Interviewer: The target is a helix-turn-helix domain-containing protein from Ktedonobacterales, possibly just one domain of it: MSQRRSDVVLAPVMQSGDVPLLLLTITQAAQRLNVSRSLLYDLVLSGEMVSIKIKKARRIPVAELEAFIQKQLQGGKDDE

The starting antibody Fv, numbered sequentially along each chain, is: VH: EVQLVESGGGLVQPGGSLRLSCAASGYSLSKYGIHWVRQAPGKGLEWVGYNHADADVSNYNEKFKGRFTISSDKSKNTAYLQMNSLRAEDTAVYYCSRLRPLRGIAYWGQGTLVTVSS VL: DIQMTQSPSSLSASVGDRVTITCRASQAIGTNLAWYQQKPGKAPKLLIYSASRLQTGVPSRFSGSGSGTDFTLTISSLQPEDFATYYCQEYYSDAYTFGQGTKVEIK

Predicted starting complex, target first:
């Protein structure tokens, strides 16, 4: 897992005996950010958080969660 | 500028129905969902539910499941709260609001009063 | 669902006083907590988000602290416009539970 330039470092999402996940479900991403699923849908559908679709399944790259947190630490500006 | 304006409140008898509207401007309901929050006279704030116009996602306070339905009309940029089987304890000011991810609810409407009384 | 308990339910204070309001969650919510101010006949106004982050345009006399289950809103020097009711809210769960409120009255 790569380190970030600030105090924000996310621990890998681990399954027992498995390699770390690179892509998270909506539920997993919400848990990692400690927010509701409704808030995560707002982030994704507004475009504030990048996601990818694999068929009908929406996934959030772990790197995107880290980038999003870094952006939030430097201040929000989308509807201020 | 983001604005939310509620309408449709009024006096209704117990057992009746009422539909509230929340007209959003300054942003699209396709980007952010709408929360409904109510406040009975002299009481605290109570979350009612959430709906996102583009997501097939709705969540309701368990207290209101089956009686209240939140929906949206993207073409009018308007959210709705359909209230059925109203009771006296549903008398409250109803606010629509928009929660900013990780930053709380910064946008509130002015509220619309619903009075349930014989 | 998560319960949010505020203390005290009401308090009386004078202009210039330091005021402290607490909020306790029935389970850990990290820092997913907001504080709101509400004056009679008005919609709530966001003061603090993420437990300790000050909302734009809110005076610096307001501050928040805490994580997990115990949270505090502090007004360092109460002003006449600060007489209001204050609410905490968790946004960790899909229940978005509010505390019952704390009324701050002039002494």
């Amino acid at each position: 897992m790569s380190q970030r330039r600030s105090d924000v470092v996310l621990a890998p999402v681990m399954q027992s005996g498995d390699v770390p996940l690179l892509l998270l479900t909506i539920t997993q991403a919400a848990q990692r950010l400690n927010v509701s699923r409704s808030l995560l849908y707002d982030l994704v559908l507004s475009g504030e958080m990048v996601s990818i679709k694999i068929k009908k399944a929406r996934r959030i790259p772990v790197a995107e969660l880290e980038a999003f947190i870094q952006k939030q630490l430097q201040g929000g500006k989308d509807d201020e | 500028e983001v604005q939310l304006v509620e309408s449709g409140g009024g006096l209704v008898q117990p057992g009746g129905s009422l539909r509230l509207s929340c007209a959003a401007s300054g942003y699209s309901l396709s980007k952010y969902g709408i929360h409904w929050v109510r406040q009975a006279p002299g009481k605290g704030l109570e979350w009612v539910g959430y709906n996102h116009a583009d997501a097939d996602v709705s969540n309701y306070n368990e207290k209101f499941k089956g009686r209240f339905t939140i929906s949206s009309d993207k073409s009018k940029n308007t959210a709705y709260l359909q209230m059925n089987s109203l009771r006296a304890e549903d008398t409250a000011v109803y606010y629509c609001s928009r929660l900013r991810p990780l930053r709380g609810i910064a946008y509130w409407g002015q509220g619309t009063l619903v009075t349930v009384s014989s | 669902d998560i319960q949010m308990t505020q203390s005290p339910s009401s308090l009386s204070a004078s202009v210039g006083d330091r005021v402290t309001i607490t909020c306790r969650a029935s389970q850990a919510i990290g820092t997913n907590l907001a504080w709101y101010q509400q004056k009679p006949g008005k919609a709530p106004k966001l003061l603090i988000y993420s437990a300790s982050r000050l909302q734009t345009g809110v005076p610096s006399r307001f501050s928040g602290s805490g994580s997990g289950t115990d949270f505090t809103l502090t007004i360092s020097s109460l002003q006449p416009e600060d007489f209001a009711t204050y609410y905490c809210q968790e946004y960790y769960s899909d229940a978005y539970t509010f505390g019952q409120g704390t009324k701050v009255e002039i002494k």

Designer: All structures and binding effects here are predicted by computation, not measured in a laboratory.

Interviewer: What comes of heavy-chain Y107R with light-chain S93R/D94E?

Designer: The calculation disfavors it. These swaps add two positive charges and lengthen an acid across the two CDR3 loops. Neither the starting design nor the variant docks convincingly, so contacts offer no explanation.

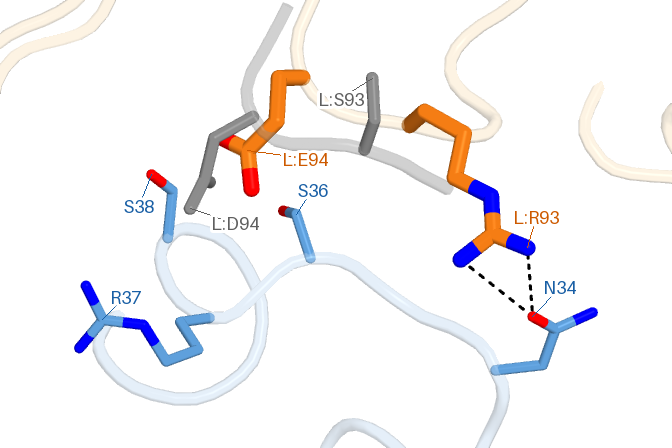
Light-chain S93R/D94E near target N34, S36, R37 and S38, with old side chains gray, new ones orange and target residues blue. The close-ups each come from a single predicted structure, whose polar contacts are dashed; the text counts only contacts that most of the models share.

Interviewer: And heavy-chain H52I, in CDR-H2?

Designer: It is disfavored. A branched hydrocarbon replaces a polar ring, and the placement on the target remains uncertain.

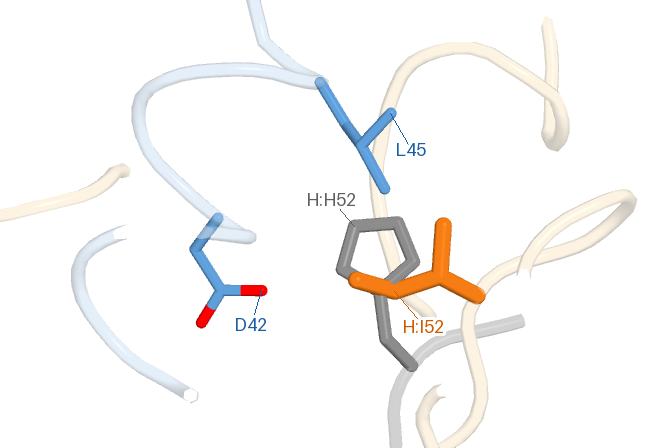
Heavy-chain H52I with target D42 and L45.

Interviewer: How about heavy-chain K31R/L99F with light-chain S93G?

Designer: This set is disfavored too. It keeps a positive charge in CDR-H1, adds a ring to CDR-H3 and makes CDR-L3 more flexible, without producing a reliable complex.

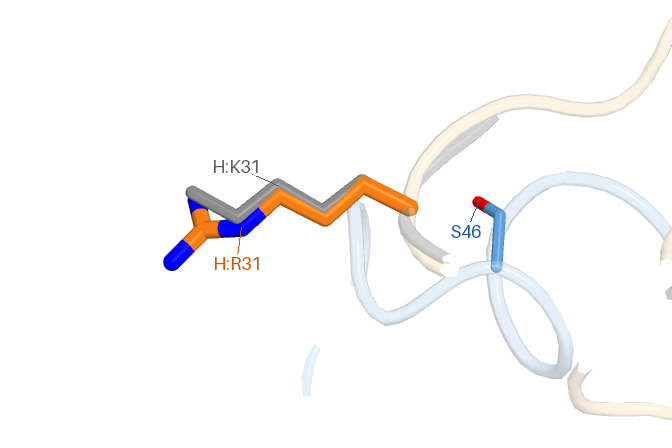
Heavy-chain K31R near target S46, with the old binder overlaid on the new pose.

Interviewer: What about heavy-chain V57P/Y107R?

Designer: The pair is disfavored. Proline constrains the CDR-H2 backbone and arginine adds charge to CDR-H3, but there is still no trustworthy interface to interpret.

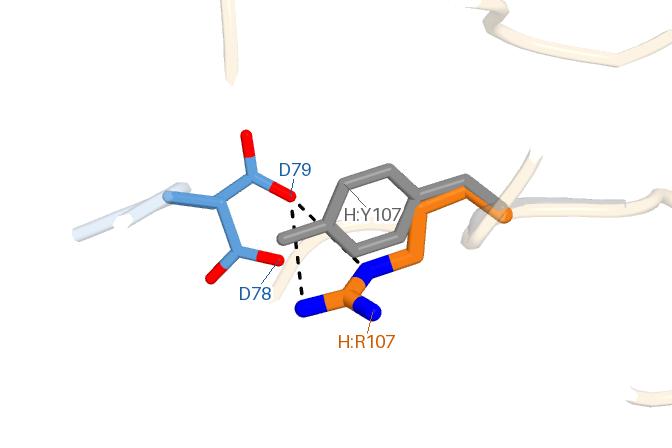
Heavy-chain Y107R near target D78 and D79, with the old binder overlaid on the new pose.

Interviewer: And heavy-chain G33Q/V57I?

Designer: The calculation disfavors this extra bulk in CDR-H1 and CDR-H2. Docking stays unresolved, and the starting design remains the parent sequence.

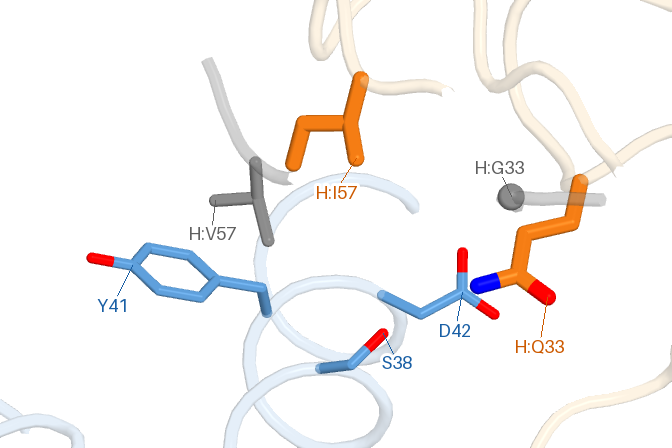
Heavy-chain G33Q/V57I with target S38, Y41 and D42.

Interviewer: What happens with heavy-chain P101L/L102M, in CDR-H3?

Designer: It is favored and becomes the parent sequence. A defined pose appears, with L101 resting against target D42, L43 and E48, and M102 against target L39 and F68. Removing proline may free the loop while flexible methionine fits a hydrophobic patch between helices, though the two effects cannot be separated.

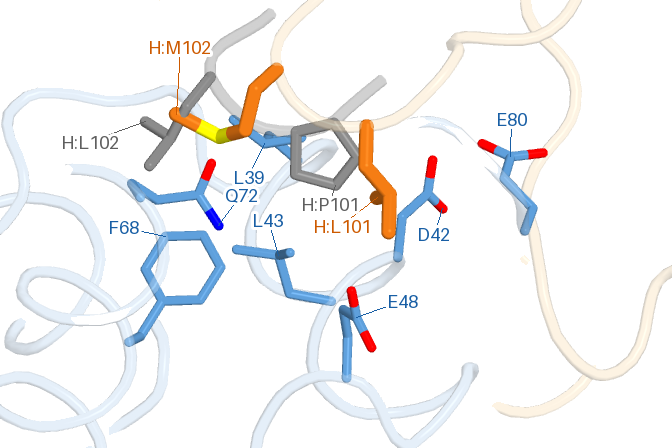
Heavy-chain P101L/L102M with target L39, D42, L43, E48 and F68.

Interviewer: What does the neighboring heavy-chain swap R100Y do?

Designer: The calculation is indifferent, so the parent sequence stays. Arginine lies against target E80, whereas tyrosine touches target D79 and hydrogen bonds to its backbone. Light-chain Y96 trades packing for a hydrogen bond at target S38, and heavy-chain L101 loses target D42 and L43. Gains and losses may cancel.

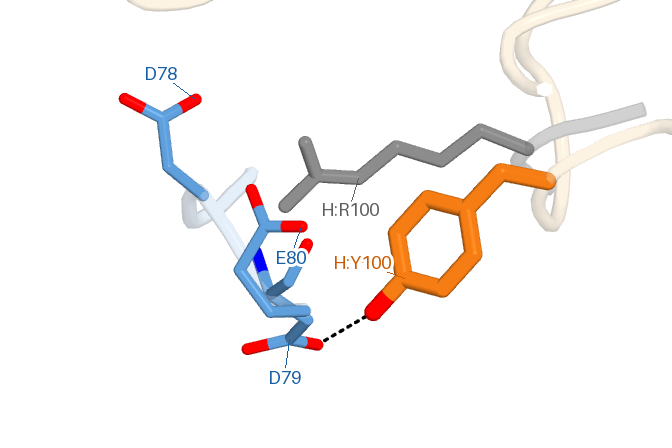
Heavy-chain R100Y with target D78, D79 and E80.

Interviewer: How does light-chain D94Q fare?

Designer: It is strongly disfavored. This CDR-L3 aspartate sits against target R37, forming a salt bridge and a hydrogen bond to its backbone. With glutamine, the pose becomes unreliable. The negative charge, and perhaps the short reach, seem to anchor the loop.

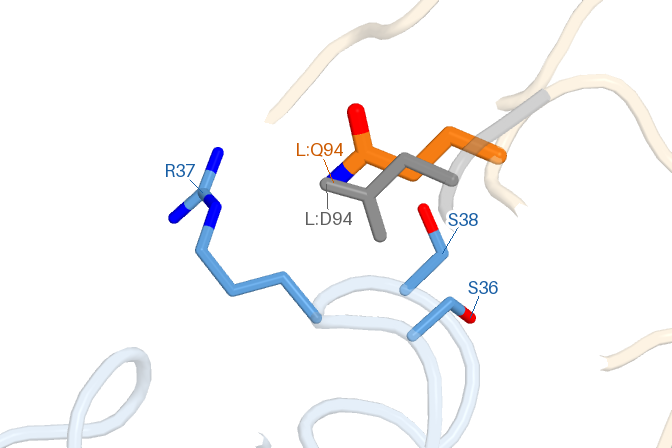
Light-chain D94Q with target S36, R37 and S38.

Interviewer: And heavy-chain L99D, in CDR-H3?

Designer: The calculation strongly disfavors it. Leucine contacts target L39, while aspartate leaves no dependable pose. A short acid probably suits neither that hydrophobic neighbor nor the nearby target D42.

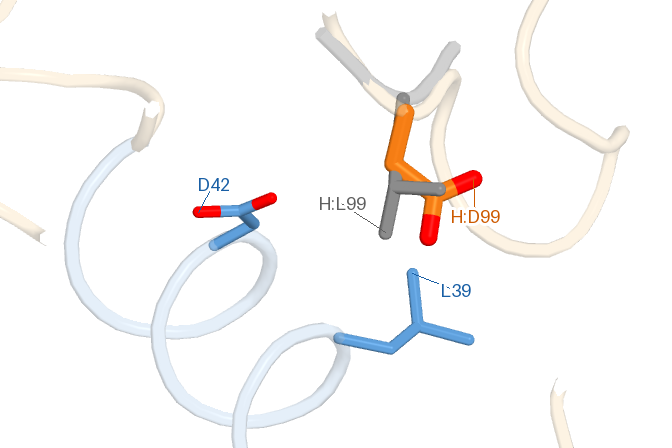
Heavy-chain L99D with target L39 and D42.

Interviewer: What about heavy-chain H52D/V57T?

Designer: This pair is heavily disfavored. H52 lies against target Y41 and L45, and V57 also touches that tyrosine. After the swaps, the docking is uncertain. Smaller or more polar groups may cover this hydrophobic helix face poorly, but either swap could be responsible.

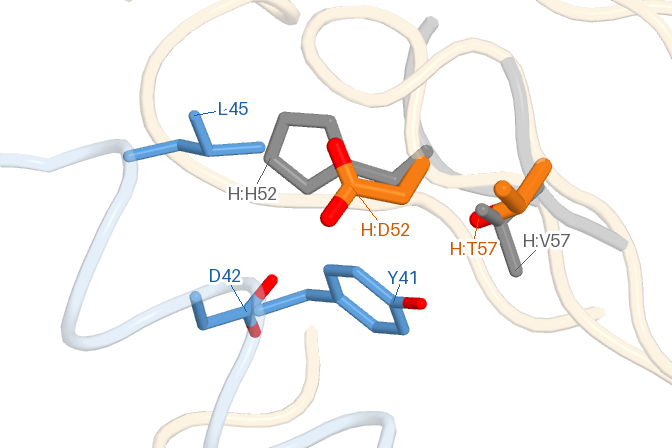
Heavy-chain H52D/V57T near target Y41, D42 and L45, with the variant overlaid on the earlier design's pose.

Interviewer: What does heavy-chain L99R give?

Designer: A design favored by the calculation, and the new parent sequence. Arginine keeps leucine's contact with target L39. Heavy-chain R100 moves from target E80 to a salt bridge with D79, and light-chain Y96 now hydrogen bonds to target S38 instead of just touching it. Unlike aspartate, arginine plausibly offers both a long hydrocarbon stem and a charge suited to the acidic surroundings, though it shows no salt bridge itself.

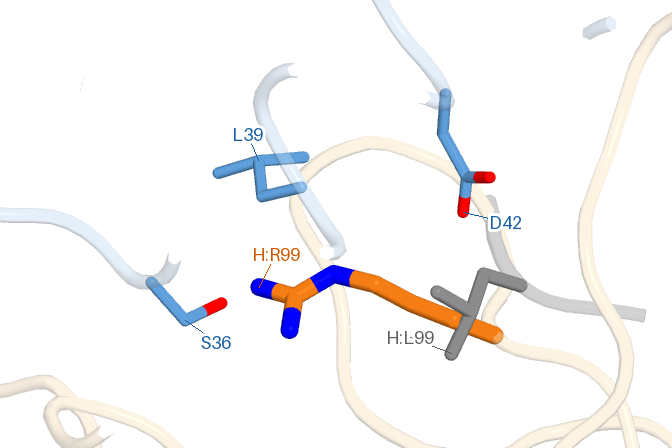
Heavy-chain L99R with target S36, L39 and D42.

Interviewer: And heavy-chain H52F?

Designer: It is disfavored. Phenylalanine keeps histidine's contacts with target Y41 and L45 and adds S38 and D42. Heavy-chain R99 also bonds to those last two, and heavy-chain K31 gains a backbone hydrogen bond with target S46. However, heavy-chain Y50 loses its hydrogen bonds to target S38 and D42, and heavy-chain R100 loses its salt bridge. The larger ring may disturb a network worth more than the added contacts.

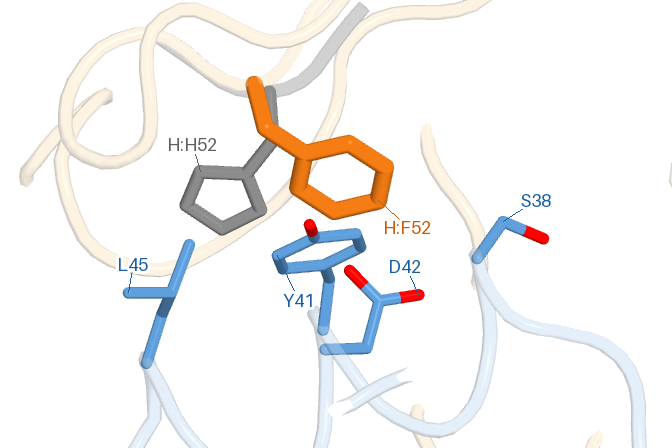
Heavy-chain H52F with target S38, Y41, D42 and L45.

Interviewer: How does heavy-chain D54E, also in CDR-H2, turn out?

Designer: The calculation favors it, and it is carried forward. Both acids touch target L45, so the contacts do not explain the gain. The extra methylene might sit more comfortably against leucine.

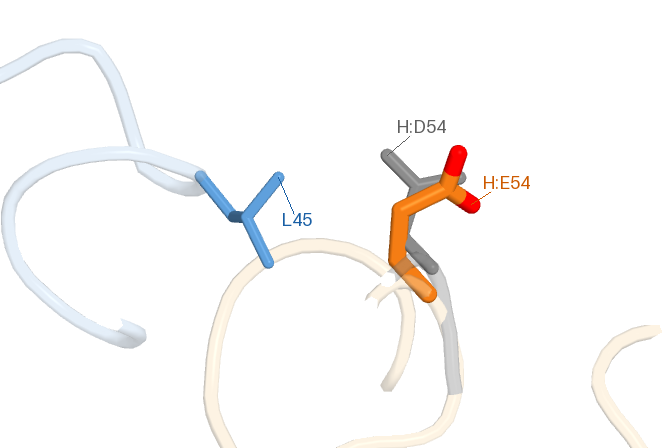
Heavy-chain D54E with target L45.

Interviewer: What about heavy-chain H52Y/L101P/M102F?

Designer: It is strongly disfavored, and no credible pose survives. In the parent sequence, H52 covers target Y41 and L45, and M102 meets target L39, L43 and F68. L101 touches target D42, L43 and E48, with a backbone hydrogen bond to E80. Proline restricts the backbone and both new rings need room, so any of the three could contribute.

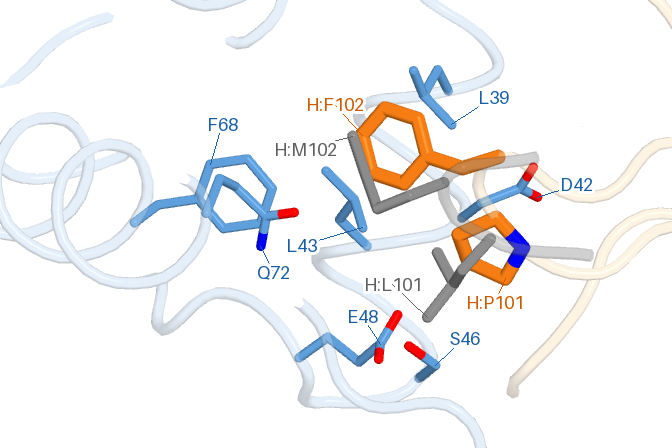
Heavy-chain L101P/M102F with target L39, D42, L43, E48 and F68.

Interviewer: And heavy-chain Y32L/Y50S with light-chain Y96F?

Designer: That combination is disfavored. In CDR-H1, L32 keeps target D42 and S46 but loses E80. Heavy-chain Y50 hydrogen bonds to target D42 and the S38 backbone, and light-chain Y96 to target S36 and S38, whereas neither replacement holds a lasting contact. Light-chain Y92 loses its backbone bond to target S36, and light-chain D94 gives up its salt bridge with target R37 while gaining a bond to the S38 backbone. Losing those two well-placed tyrosine hydroxyls is a plausible cause, though it is not isolated.

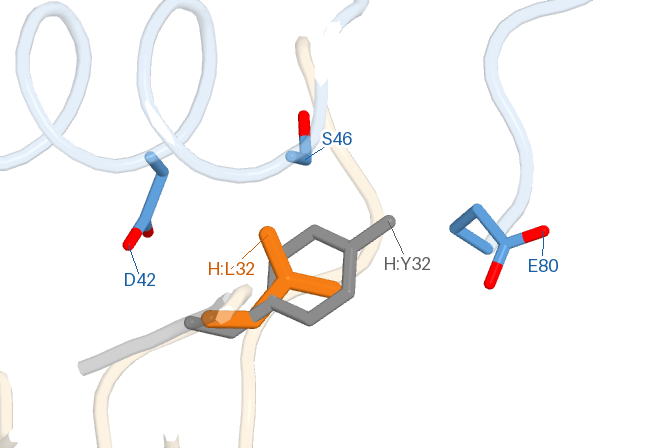
Heavy-chain Y32L with target D42, S46 and E80.

Interviewer: What comes of heavy-chain Y32F with light-chain Y91D/Y92R?

Designer: Favored by the calculation, it becomes the parent sequence. Light-chain R92 retains tyrosine's contact with target N34 and its backbone bond with S36. It adds hydrogen bonds to target N34 and the V35 backbone, and leans on V35. Light-chain position 91 only grazes target S36 either way. Heavy-chain F32 keeps target D42 and S46 but loses E80, and heavy-chain R103 gains packing against target D78. Arginine's reach and hydrogen bond donors seem suited to the target loop, but the credit belongs to the set.

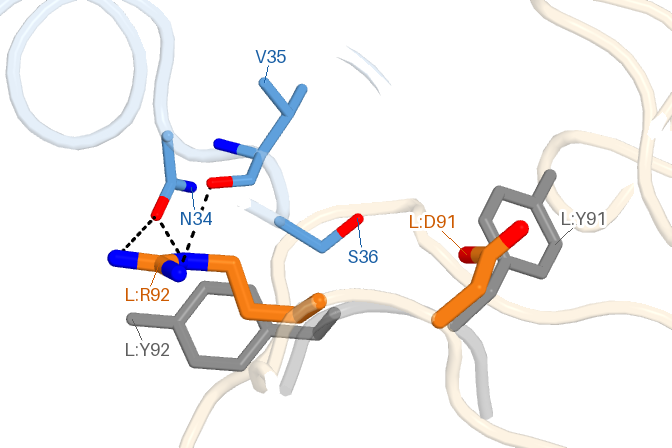
Light-chain Y91D/Y92R with target N34, V35 and S36.

Interviewer: How about heavy-chain L101N?

Designer: It is neither favored nor disfavored, and leucine stays. Asparagine keeps target L43 but loses D42 and E48, and the salt bridge from heavy-chain R100 to target D79 disappears. Those contacts may therefore matter little, and this position seems not to require a hydrophobic side chain.

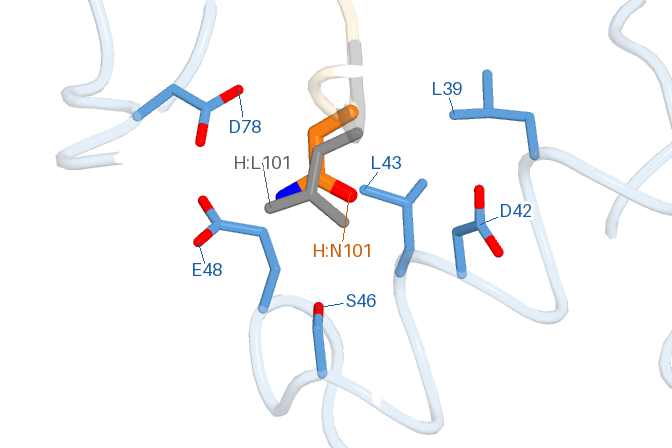
Heavy-chain L101N with target D42, L43 and E48.

Interviewer: And heavy-chain R99P with light-chain Y49H?

Designer: The calculation disfavors the pair. Proline loses arginine's contact with target L39 and only brushes D42. In the same loop, L101 loses target D42, M102 loses target L39, and R103 shifts its packing from target D78 to L39. The light-chain framework position hardly reaches target D78 with either residue. A reshaped CDR-H3 is thus the likelier explanation, although the swaps are not separated.

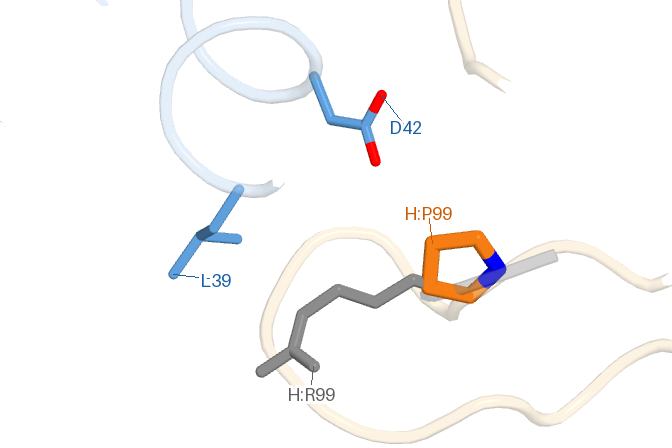
Heavy-chain R99P with target L39 and D42.

Interviewer: Which design is best overall?

Designer: The one with heavy-chain Y32F/D54E/L99R/P101L/L102M and light-chain Y91D/Y92R. The calculation favors it by a large margin over the start, with moderate confidence in its interface. Its sequence is: VH: EVQLVESGGGLVQPGGSLRLSCAASGYSLSKFGIHWVRQAPGKGLEWVGYNHAEADVSNYNEKFKGRFTISSDKSKNTAYLQMNSLRAEDTAVYYCSRRRLMRGIAYWGQGTLVTVSS VL: DIQMTQSPSSLSASVGDRVTITCRASQAIGTNLAWYQQKPGKAPKLLIYSASRLQTGVPSRFSGSGSGTDFTLTISSLQPEDFATYYCQEDRSDAYTFGQGTKVEIK

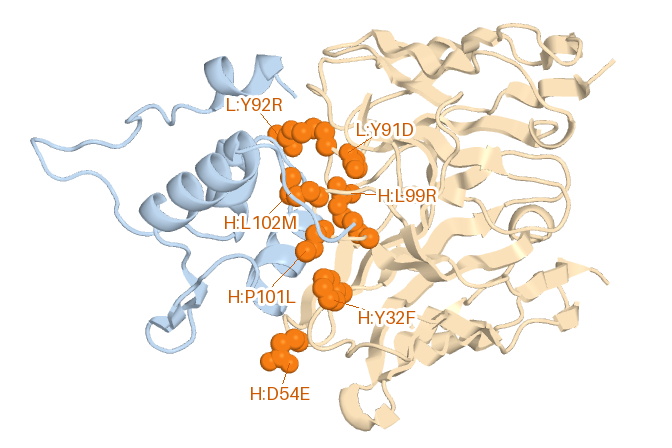
The whole final complex, with the target pale blue, the binder pale orange and side chains that differ from the start as orange spheres.

Interviewer: What does this target want from a binder?

Designer: The predictions favor flexible side chains with hydrocarbon length against target L39, L43 and F68, supplied by heavy-chain R99 and M102. Heavy-chain position 101 accepts leucine or asparagine. Target Y41 and L45 are covered by heavy-chain H52, E54, A55 and V57, with histidine preferred to phenylalanine at 52 and glutamate to aspartate at 54.

Around these patches, the predictions favor matched polar partners. Heavy-chain Y50 and light-chain Y96 hydrogen bond across target S36, S38 and D42. Light-chain R92 engages the target loop from N34 to S36, and light-chain D94 supplies an acid for target R37. Heavy-chain R100 and R103 pair with the target's acidic tail, though R100 appears replaceable.

The clearest things to avoid, by these calculations, are neutralizing light-chain D94 and putting an acid at heavy-chain 99. Combinations that put proline at heavy-chain 99 or 101, make heavy-chain 52 and 57 more polar, or remove the two hydrogen-bonding tyrosines are also disfavored.